# Shaping a minibinder against TusC

The target is TusC, a subunit of a bacterial sulfurtransferase complex. Its binding site spans helices and loops, where several acidic side chains lie alongside phenylalanines and other nonpolar groups.

Target sequence: MGEKKVLINICKAPFGTTFYTEGLRAGVGASAGIDENIPTILFQSDGVFYCLKDVDRTDSLAYFQSFKGMETQLYAVKEDLDERSISEDELAADITVIPRQKAFELFQENDFNMDF

Starting minibinder, 93 residues: GRYDVVLWLLFRNEQGRIQVLPLRGTYEDGRLRIENVDRDEVEERLRRYPARARLLVKRDGRSYNDKLDVNGMSVEEVFDLVLDRVRAFAASQ

The two are predicted to dock like this:
Amino acid sequence: MGEKKVLINICKAPFGTTFYTEGLRAGVGASAGIDENIPTILFQSDGVFYCLKDVDRTDSLAYFQSFKGMETQLYAVKEDLDERSISEDELAADITVIPRQKAFELFQENDFNMDF
Amino acid sequence: GRYDVVLWLLFRNEQGRIQVLPLRGTYEDGRLRIENVDRDEVEERLRRYPARARLLVKRDGRSYNDKLDVNGMSVEEVFDLVLDRVRAFAASQ
């Protein structure tokens, strides 16, 4: 039985949209459900704001708890953080900061991606 | 010249959690224009919630970014602050 690796690419800010919640739900569904896929979560562009320690996760807390239990990798792009004046000290502890070059490599290393 | 401007407003809601509102616009000919903003909604949130902001200004591969304390400001005061910072950046070019 072959497991597939999926990259969940979250690009939109945590206000006025539900796209990030759909991405997180897709990641949980990929790993915990019938599909048995292996998710990696990538925050780019305005999506990096979801990585703040204090960001409102009212609609997504259960998904983040599931990711913690599954040791899912959560990445934020350094260049996008810099443009938004976000220091690494402001990020939740489970976020790994990566350069844009590594984000390109993630797209190549995964079997498919879903953009939100 | 024409500068791209992005202002991210970071509001702390009633639970102390951050919500982010992106506002996009341009600066040209001494004027700042913010697109597709519901000014009444932003004014209400600024009045009700503690607020911080992040500013990005770009033109021709050059950029300026800044952290702004906008707590207690009206929408007009916030946009005046942004205009001052964009003008300073433009003058330094």
């Amino acid at each position: 039985m072959g497991e597939k690796k999926v990259l969940i690419n979250i690009c939109k800010a945590p206000f006025g949209t539900t796209f990030y919640t759909e991405g997180l739900r897709a990641g949980v569904g990929a790993s915990a459900g019938i599909d048995e896929n292996i998710p990696t979560i990538l925050f780019q562009s305005d999506g990096v704001f979801y990585c703040l320690k204090d960001v409102d996760r009212t609609d997504s807390l259960a998904y983040f708890q599931s990711f913690k239990g599954m040791e899912t990798q959560l990445y934020a792009v350094k260049e996008d953080l810099d443009e938004r004046s976000i220091s690494e000290d402001e990020l939740a502890a489970d976020i790994t900061v990566i350069p844009r070059q590594k984000a390109f490599e993630l797209f190549q290393e995964n079997d498919f991606n879903m953009d939100f | 010249g024409r500068y791209d401007v992005v202002l991210w407003l970071l509001f702390r809601n009633e639970q102390g959690r951050i919500q982010v509102l992106p506002l996009r616009g341009t600066y040209e000919d001494g004027r700042l224009r913010i697109e597709n903003v519901d000014r009444d909604e932003v004014e209400e949130r600024l009045r009700r919630y503690p607020a911080r902001a992040r500013l990005l200004v770009k033109r021709d591969g050059r950029s300026y970014n800044d952290k702004l304390d906008v707590n207690g400001m009206s929408v007009e005061e916030v946009f005046d602050l942004v205009l001052d910072r964009v003008r300073a950046f433009a003058a330094s070019q």

Every structure and every shift in binding described here is computed, with nothing measured. Each step alters the incumbent, the best design so far, and is judged against it.

## Around the target's Glu83 and Ser85

What happens when R54K and K58L are made together in the binder's fourth strand? Predicted affinity falls. Lys54 keeps the arginine's contacts with target Arg84, Ser85 and Glu90, but Leu58 cannot replace the lysine's salt bridge to target Glu83. Some packing against target Ala13, Pro14 and Phe49 also goes. The missing bridge is a plausible cause, though neither change is isolated.

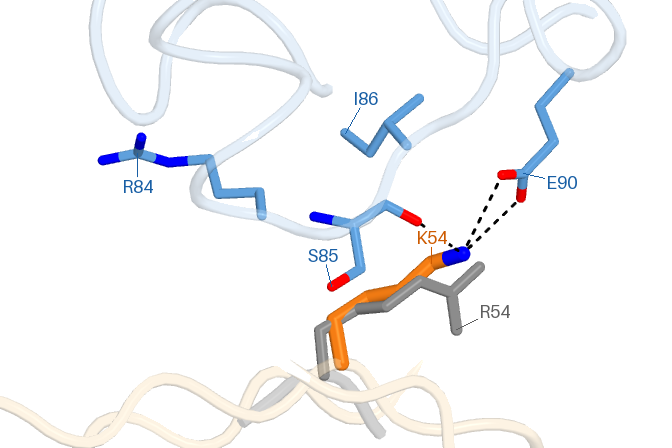
R54K near target Arg84, Ser85 and Glu90, with the old side chain gray, the new one orange and target residues blue. The close-ups each come from a single predicted structure, whose polar contacts are dashed; the description keeps to bonds found in a majority of the models.

How does N65K, in the fifth strand, fare? It scores about level with the incumbent and is set aside. The asparagine's hydrogen bond to target Ser85 gives way to a lysine that bonds to the backbone of target Asp82 and rests against Glu83, apparently an even trade.

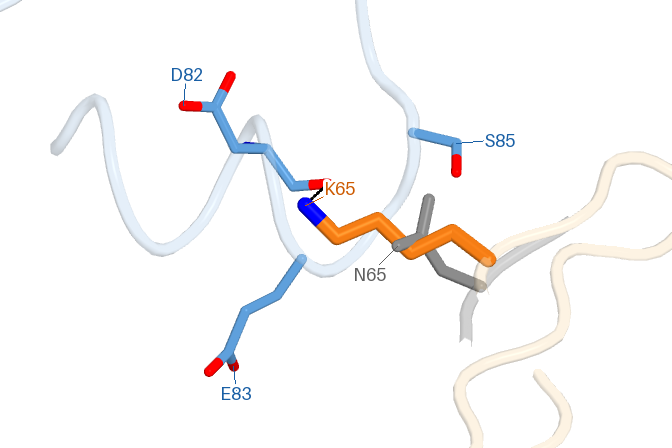
N65K beside target Asp82, Glu83 and Ser85.

What about K67L, along the same strand? This change is expected to hurt. Leucine still lies against target Ser85 but gives up the lysine's salt bridge to target Glu90, suggesting that positive charge is useful here.

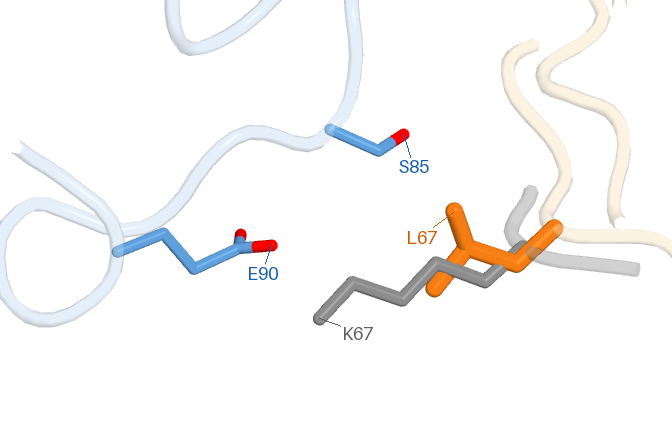
K67L with target Ser85 and Glu90.

## The Asp56 loop and the Phe49 surface

What comes of pairing R17I in the second strand with E41K in the first helix? The pair brings a predicted loss. Ile17 only grazes target Asp56, against which the arginine rested, and Lys41 loses the glutamate's faint contact with target Phe15. Binder Arg12 also trades its salt bridge with target Asp54 for a hydrogen bond to that residue's backbone. Either change could be responsible.

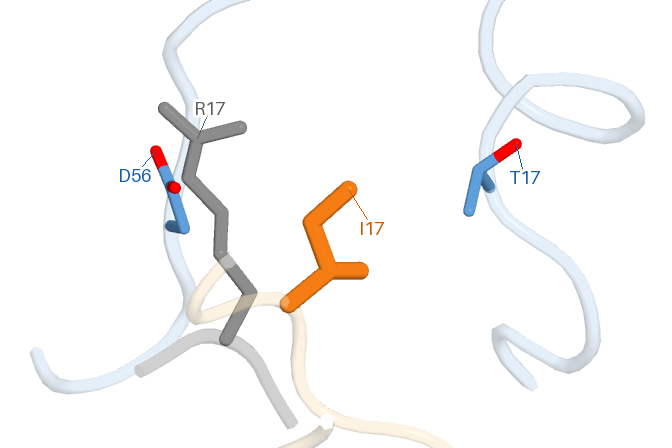
R17I near target Thr17 and Asp56, with the old binder laid onto the new pose.

And R17L by itself? Predicted affinity is essentially unchanged, so the incumbent stays. Leucine sits against target Asp56 as arginine did, which implies that this contact does not need a positive charge.

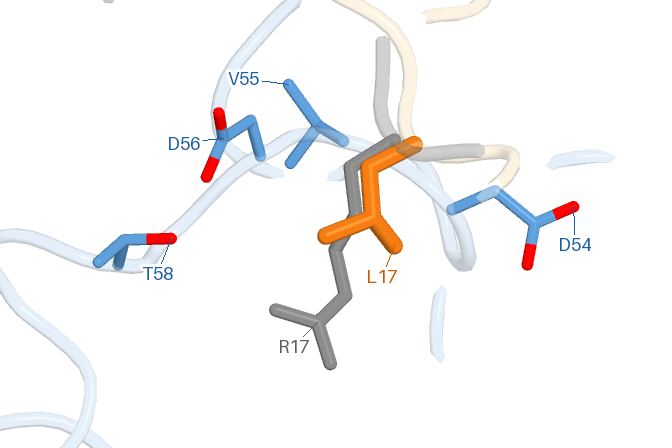
R17L alongside target Asp54, Val55 and Asp56.

What does W8R do in the first strand? It scores far below the incumbent. Tryptophan hydrogen-bonds to target Asp46 and spreads its ring across Asp46, Phe49 and Arg84. With arginine, the binder cannot be placed reliably, so its new contacts are unknown. Losing the broad ring, and putting a positive charge near target Arg84, may both be costly.

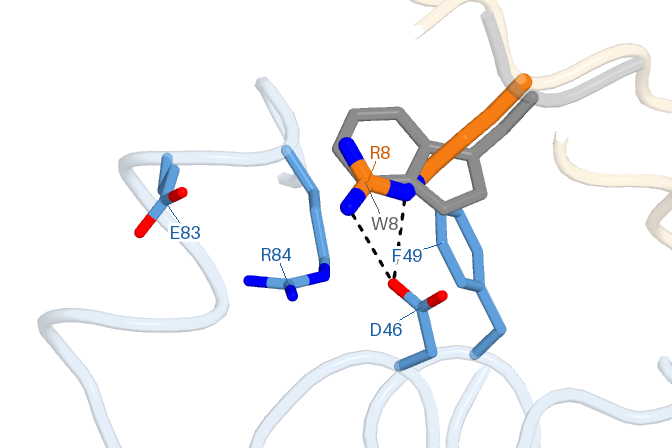
W8R among target Asp46, Phe49 and Arg84.

What if R17L and N65K come together? Predicted affinity rises, and both changes enter the new incumbent. Leu17 preserves the contact with target Asp56, while Lys65 again exchanges target Ser85 for the Asp82 backbone and Glu83. Each change was neutral alone, so the gain belongs to the combination, for reasons the contacts do not reveal.

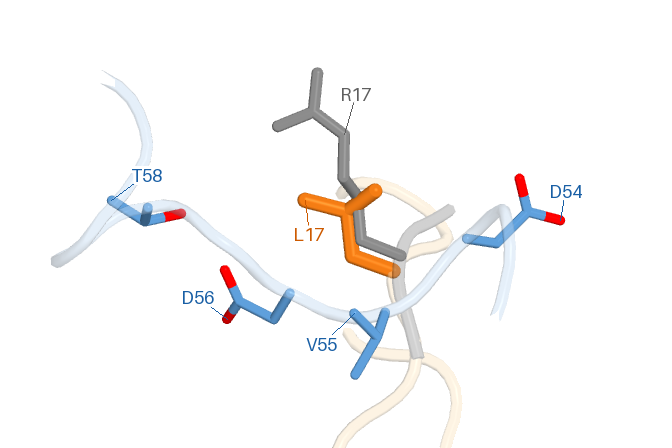
R17L, one change of the pair, near target Asp54, Val55 and Asp56.

Does V86A, in the binder's second helix, make a difference? It scores about the same and is not kept. Neither valine nor alanine holds a lasting contact with the target, which fits the flat result.

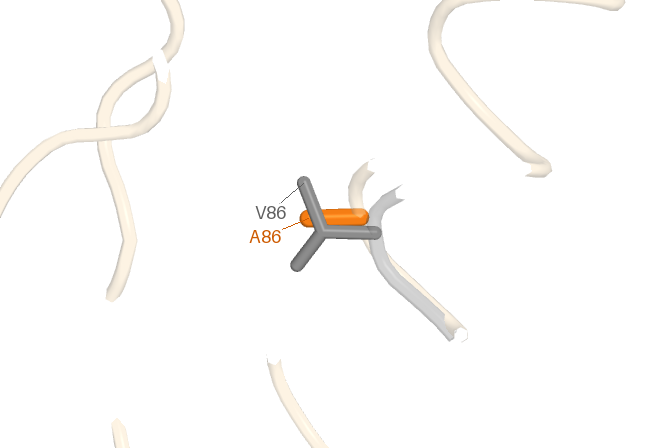
V86A, with no target residue close enough to be drawn.

How do W8Y and I18Y, in the first and second strands, fare together? Predicted affinity is lower. Tyr8 retains the tryptophan's partners and adds a hydrogen bond to target Arg84. Tyr18 keeps the backbone hydrogen bonds to target Asp54 and Asp56 but loses the isoleucine's contact with Leu52. The salt bridge from binder Arg12 to target Asp54 also breaks, which may outweigh the added bond, although neither tyrosine can be singled out.

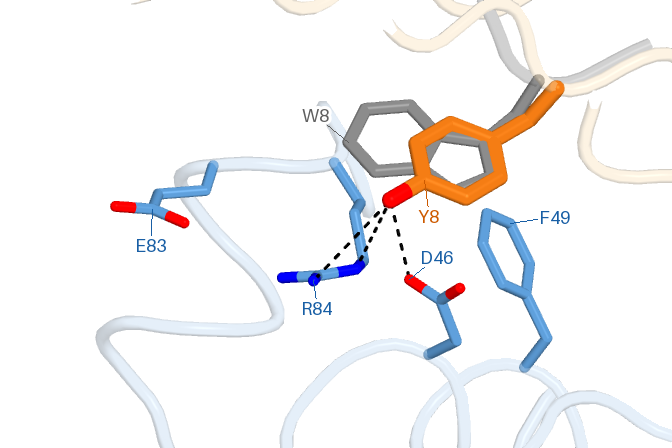
W8Y among target Asp46, Phe49 and Arg84.

## From Ser85 across to Asp54

What follows from R54H in the fourth strand? It gives a predicted gain and is carried forward. Arginine bonded to the backbone of target Ser85 and paired with Glu90; histidine bonds to the backbone of target Arg84 and leans on Ser85. Binder Arg52 now takes over the Glu90 salt bridge. The compact ring may fit better while a neighbor supplies the charge.

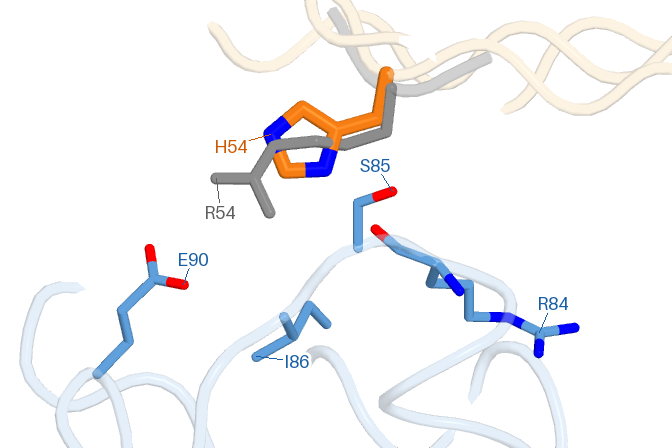
R54H near target Arg84, Ser85 and Glu90.

How does the second strand respond to L17N? Predicted affinity falls sharply. Asparagine still touches target Asp56, but binder Asn13 loses its hydrogen bond to that residue, and new contacts appear at target Pro14 and Phe15. A disturbance around Asp56 is possible, though the contacts hardly explain so large a loss.

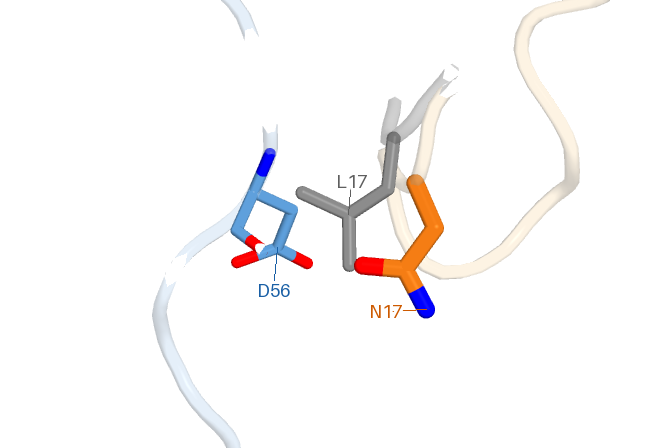
L17N beside target Asp56, with the old binder laid onto the new pose.

What is the effect of L10A in the first strand? The predicted loss is large. Leucine presses against target Phe49, whereas alanine makes no lasting contact, probably leaving that ring less covered. Binder His54 also slips off target Ser85, and binder Lys67 replaces Arg52 as the partner of target Glu90.

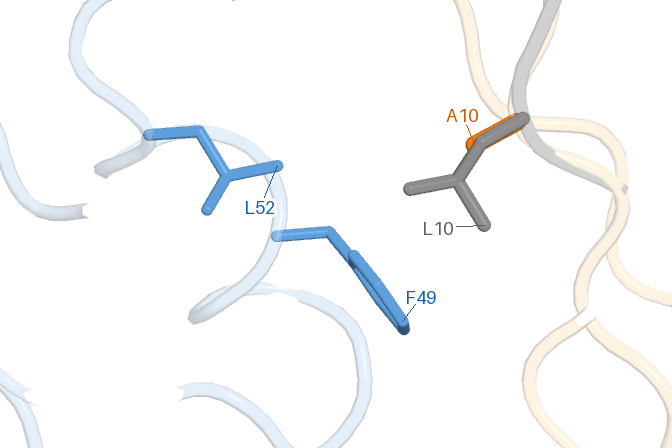
L10A with target Phe49 and Leu52.

Where does I18L, in the second strand, land? It scores above the incumbent and takes its place. Like isoleucine, leucine lies against target Asp54 and pairs its backbone with those of Asp54 and Asp56. Binder Val20 gains a contact with target Pro14, so moving the side chain's branch may let the strand settle more snugly.

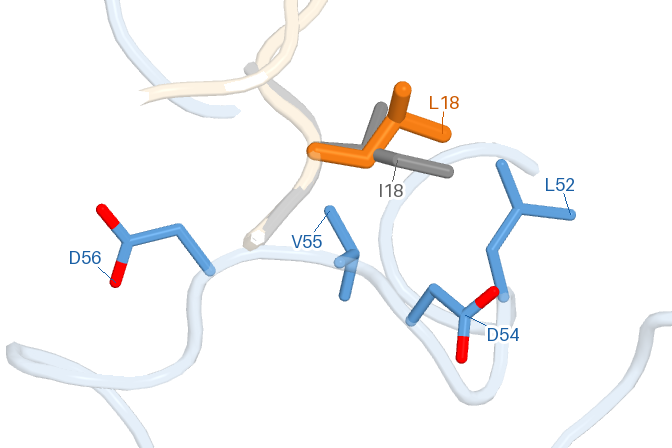
I18L near target Leu52, Asp54 and Asp56.

## The acidic side chains of Glu83 and Asp54

What happens with K65A in the fifth strand? This step is expected to hurt considerably. Alanine loses the lysine's hydrogen bond to the backbone of target Asp82 and only brushes Glu83 and Ser85. Binder Val20 also parts from target Pro14 and Phe15. Since both lysine and the original asparagine hydrogen-bond to the target, this position seems to need a polar group that can reach it.

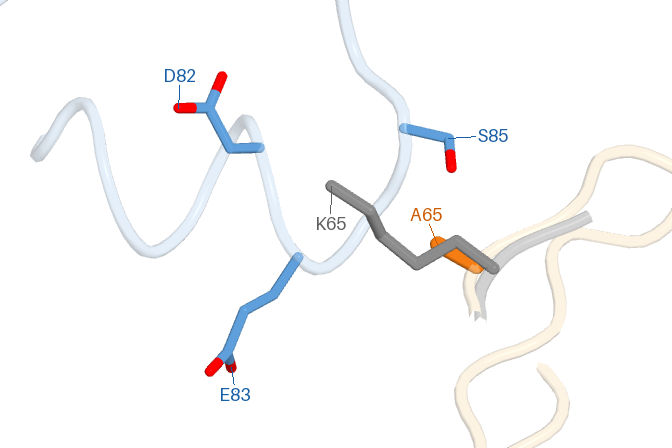
K65A beside target Asp82, Glu83 and Ser85.

How does K58R, in the fourth strand, compare? It scores below the incumbent. Arginine preserves the salt bridge to target Glu83, so charge alone cannot explain the result. Binder Gln19 gains packing against target Asp56 while binder Val20 leaves target Pro14 and Phe15, hinting that the bulkier group shifts the fit.

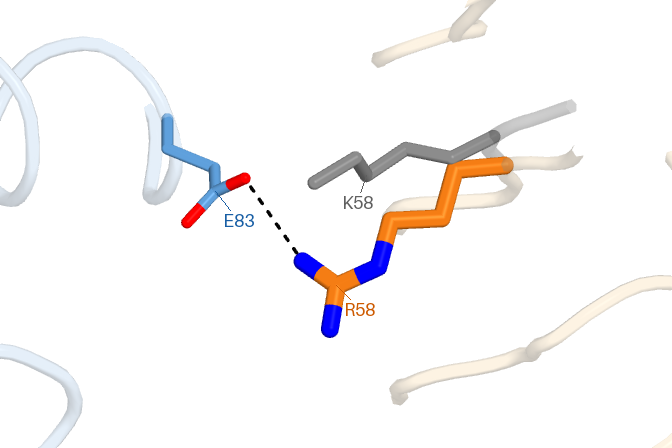
R58 replacing Lys58 in K58R, beside target Glu83.

What does R12Q do in the first strand? Predicted affinity is far lower. Arginine lies against target Asp54 and forms a salt bridge with it, while the shorter, neutral glutamine finds no stable partner. Binder Val20 also loses target Phe15, but the missing charge pair is the likeliest cause.

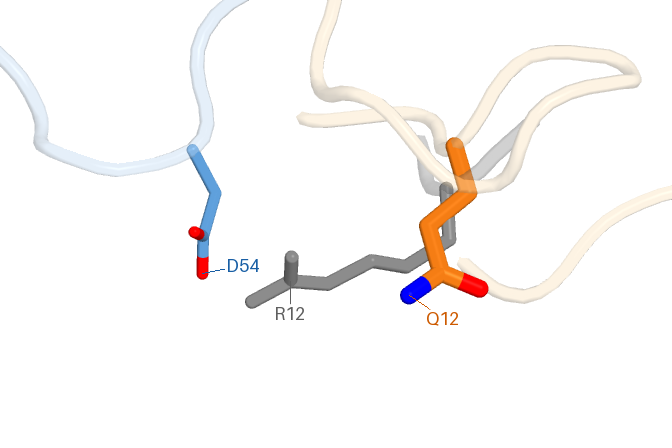
R12Q with target Asp54.

## The whole interface

The best design carries R17L, I18L, R54H and N65K. Its predicted affinity is far higher than that of the starting design, and its interface is modelled with confidence.

Final sequence: GRYDVVLWLLFRNEQGLLQVLPLRGTYEDGRLRIENVDRDEVEERLRRYPARAHLLVKRDGRSYKDKLDVNGMSVEEVFDLVLDRVRAFAASQ

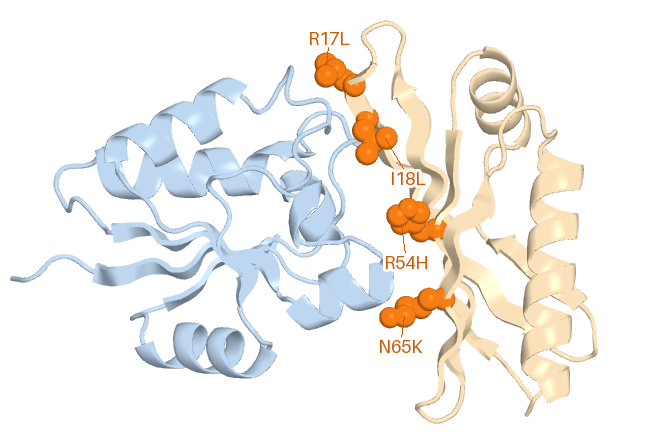
The final complex, with the target pale blue, the binder pale orange and side chains that differ from the start as orange spheres.

The predictions favor a binder that covers target Phe49 with substantial nonpolar side chains: Trp8, which also hydrogen-bonds to target Asp46, together with Leu10 and Val20. Along the target's Asp54 to Asp56 loop, they favor arginine at binder position 12 and leucines at 17 and 18, with the backbone pairing at 18 intact.

Near target Asp82 and Glu83, the preferred binder residues are lysines at 58 and 65, the latter showing its gain in company with Leu17. Histidine suits binder position 54, with Arg52 available to meet target Glu90, and lysine is preferred to leucine at 67.

The changes most worth avoiding, by these predictions, are arginine at binder position 8, alanine at 10 or 65, glutamine at 12 and asparagine at 17. Even a swap that keeps its charge and salt bridge, such as K58R, can be expected to hurt.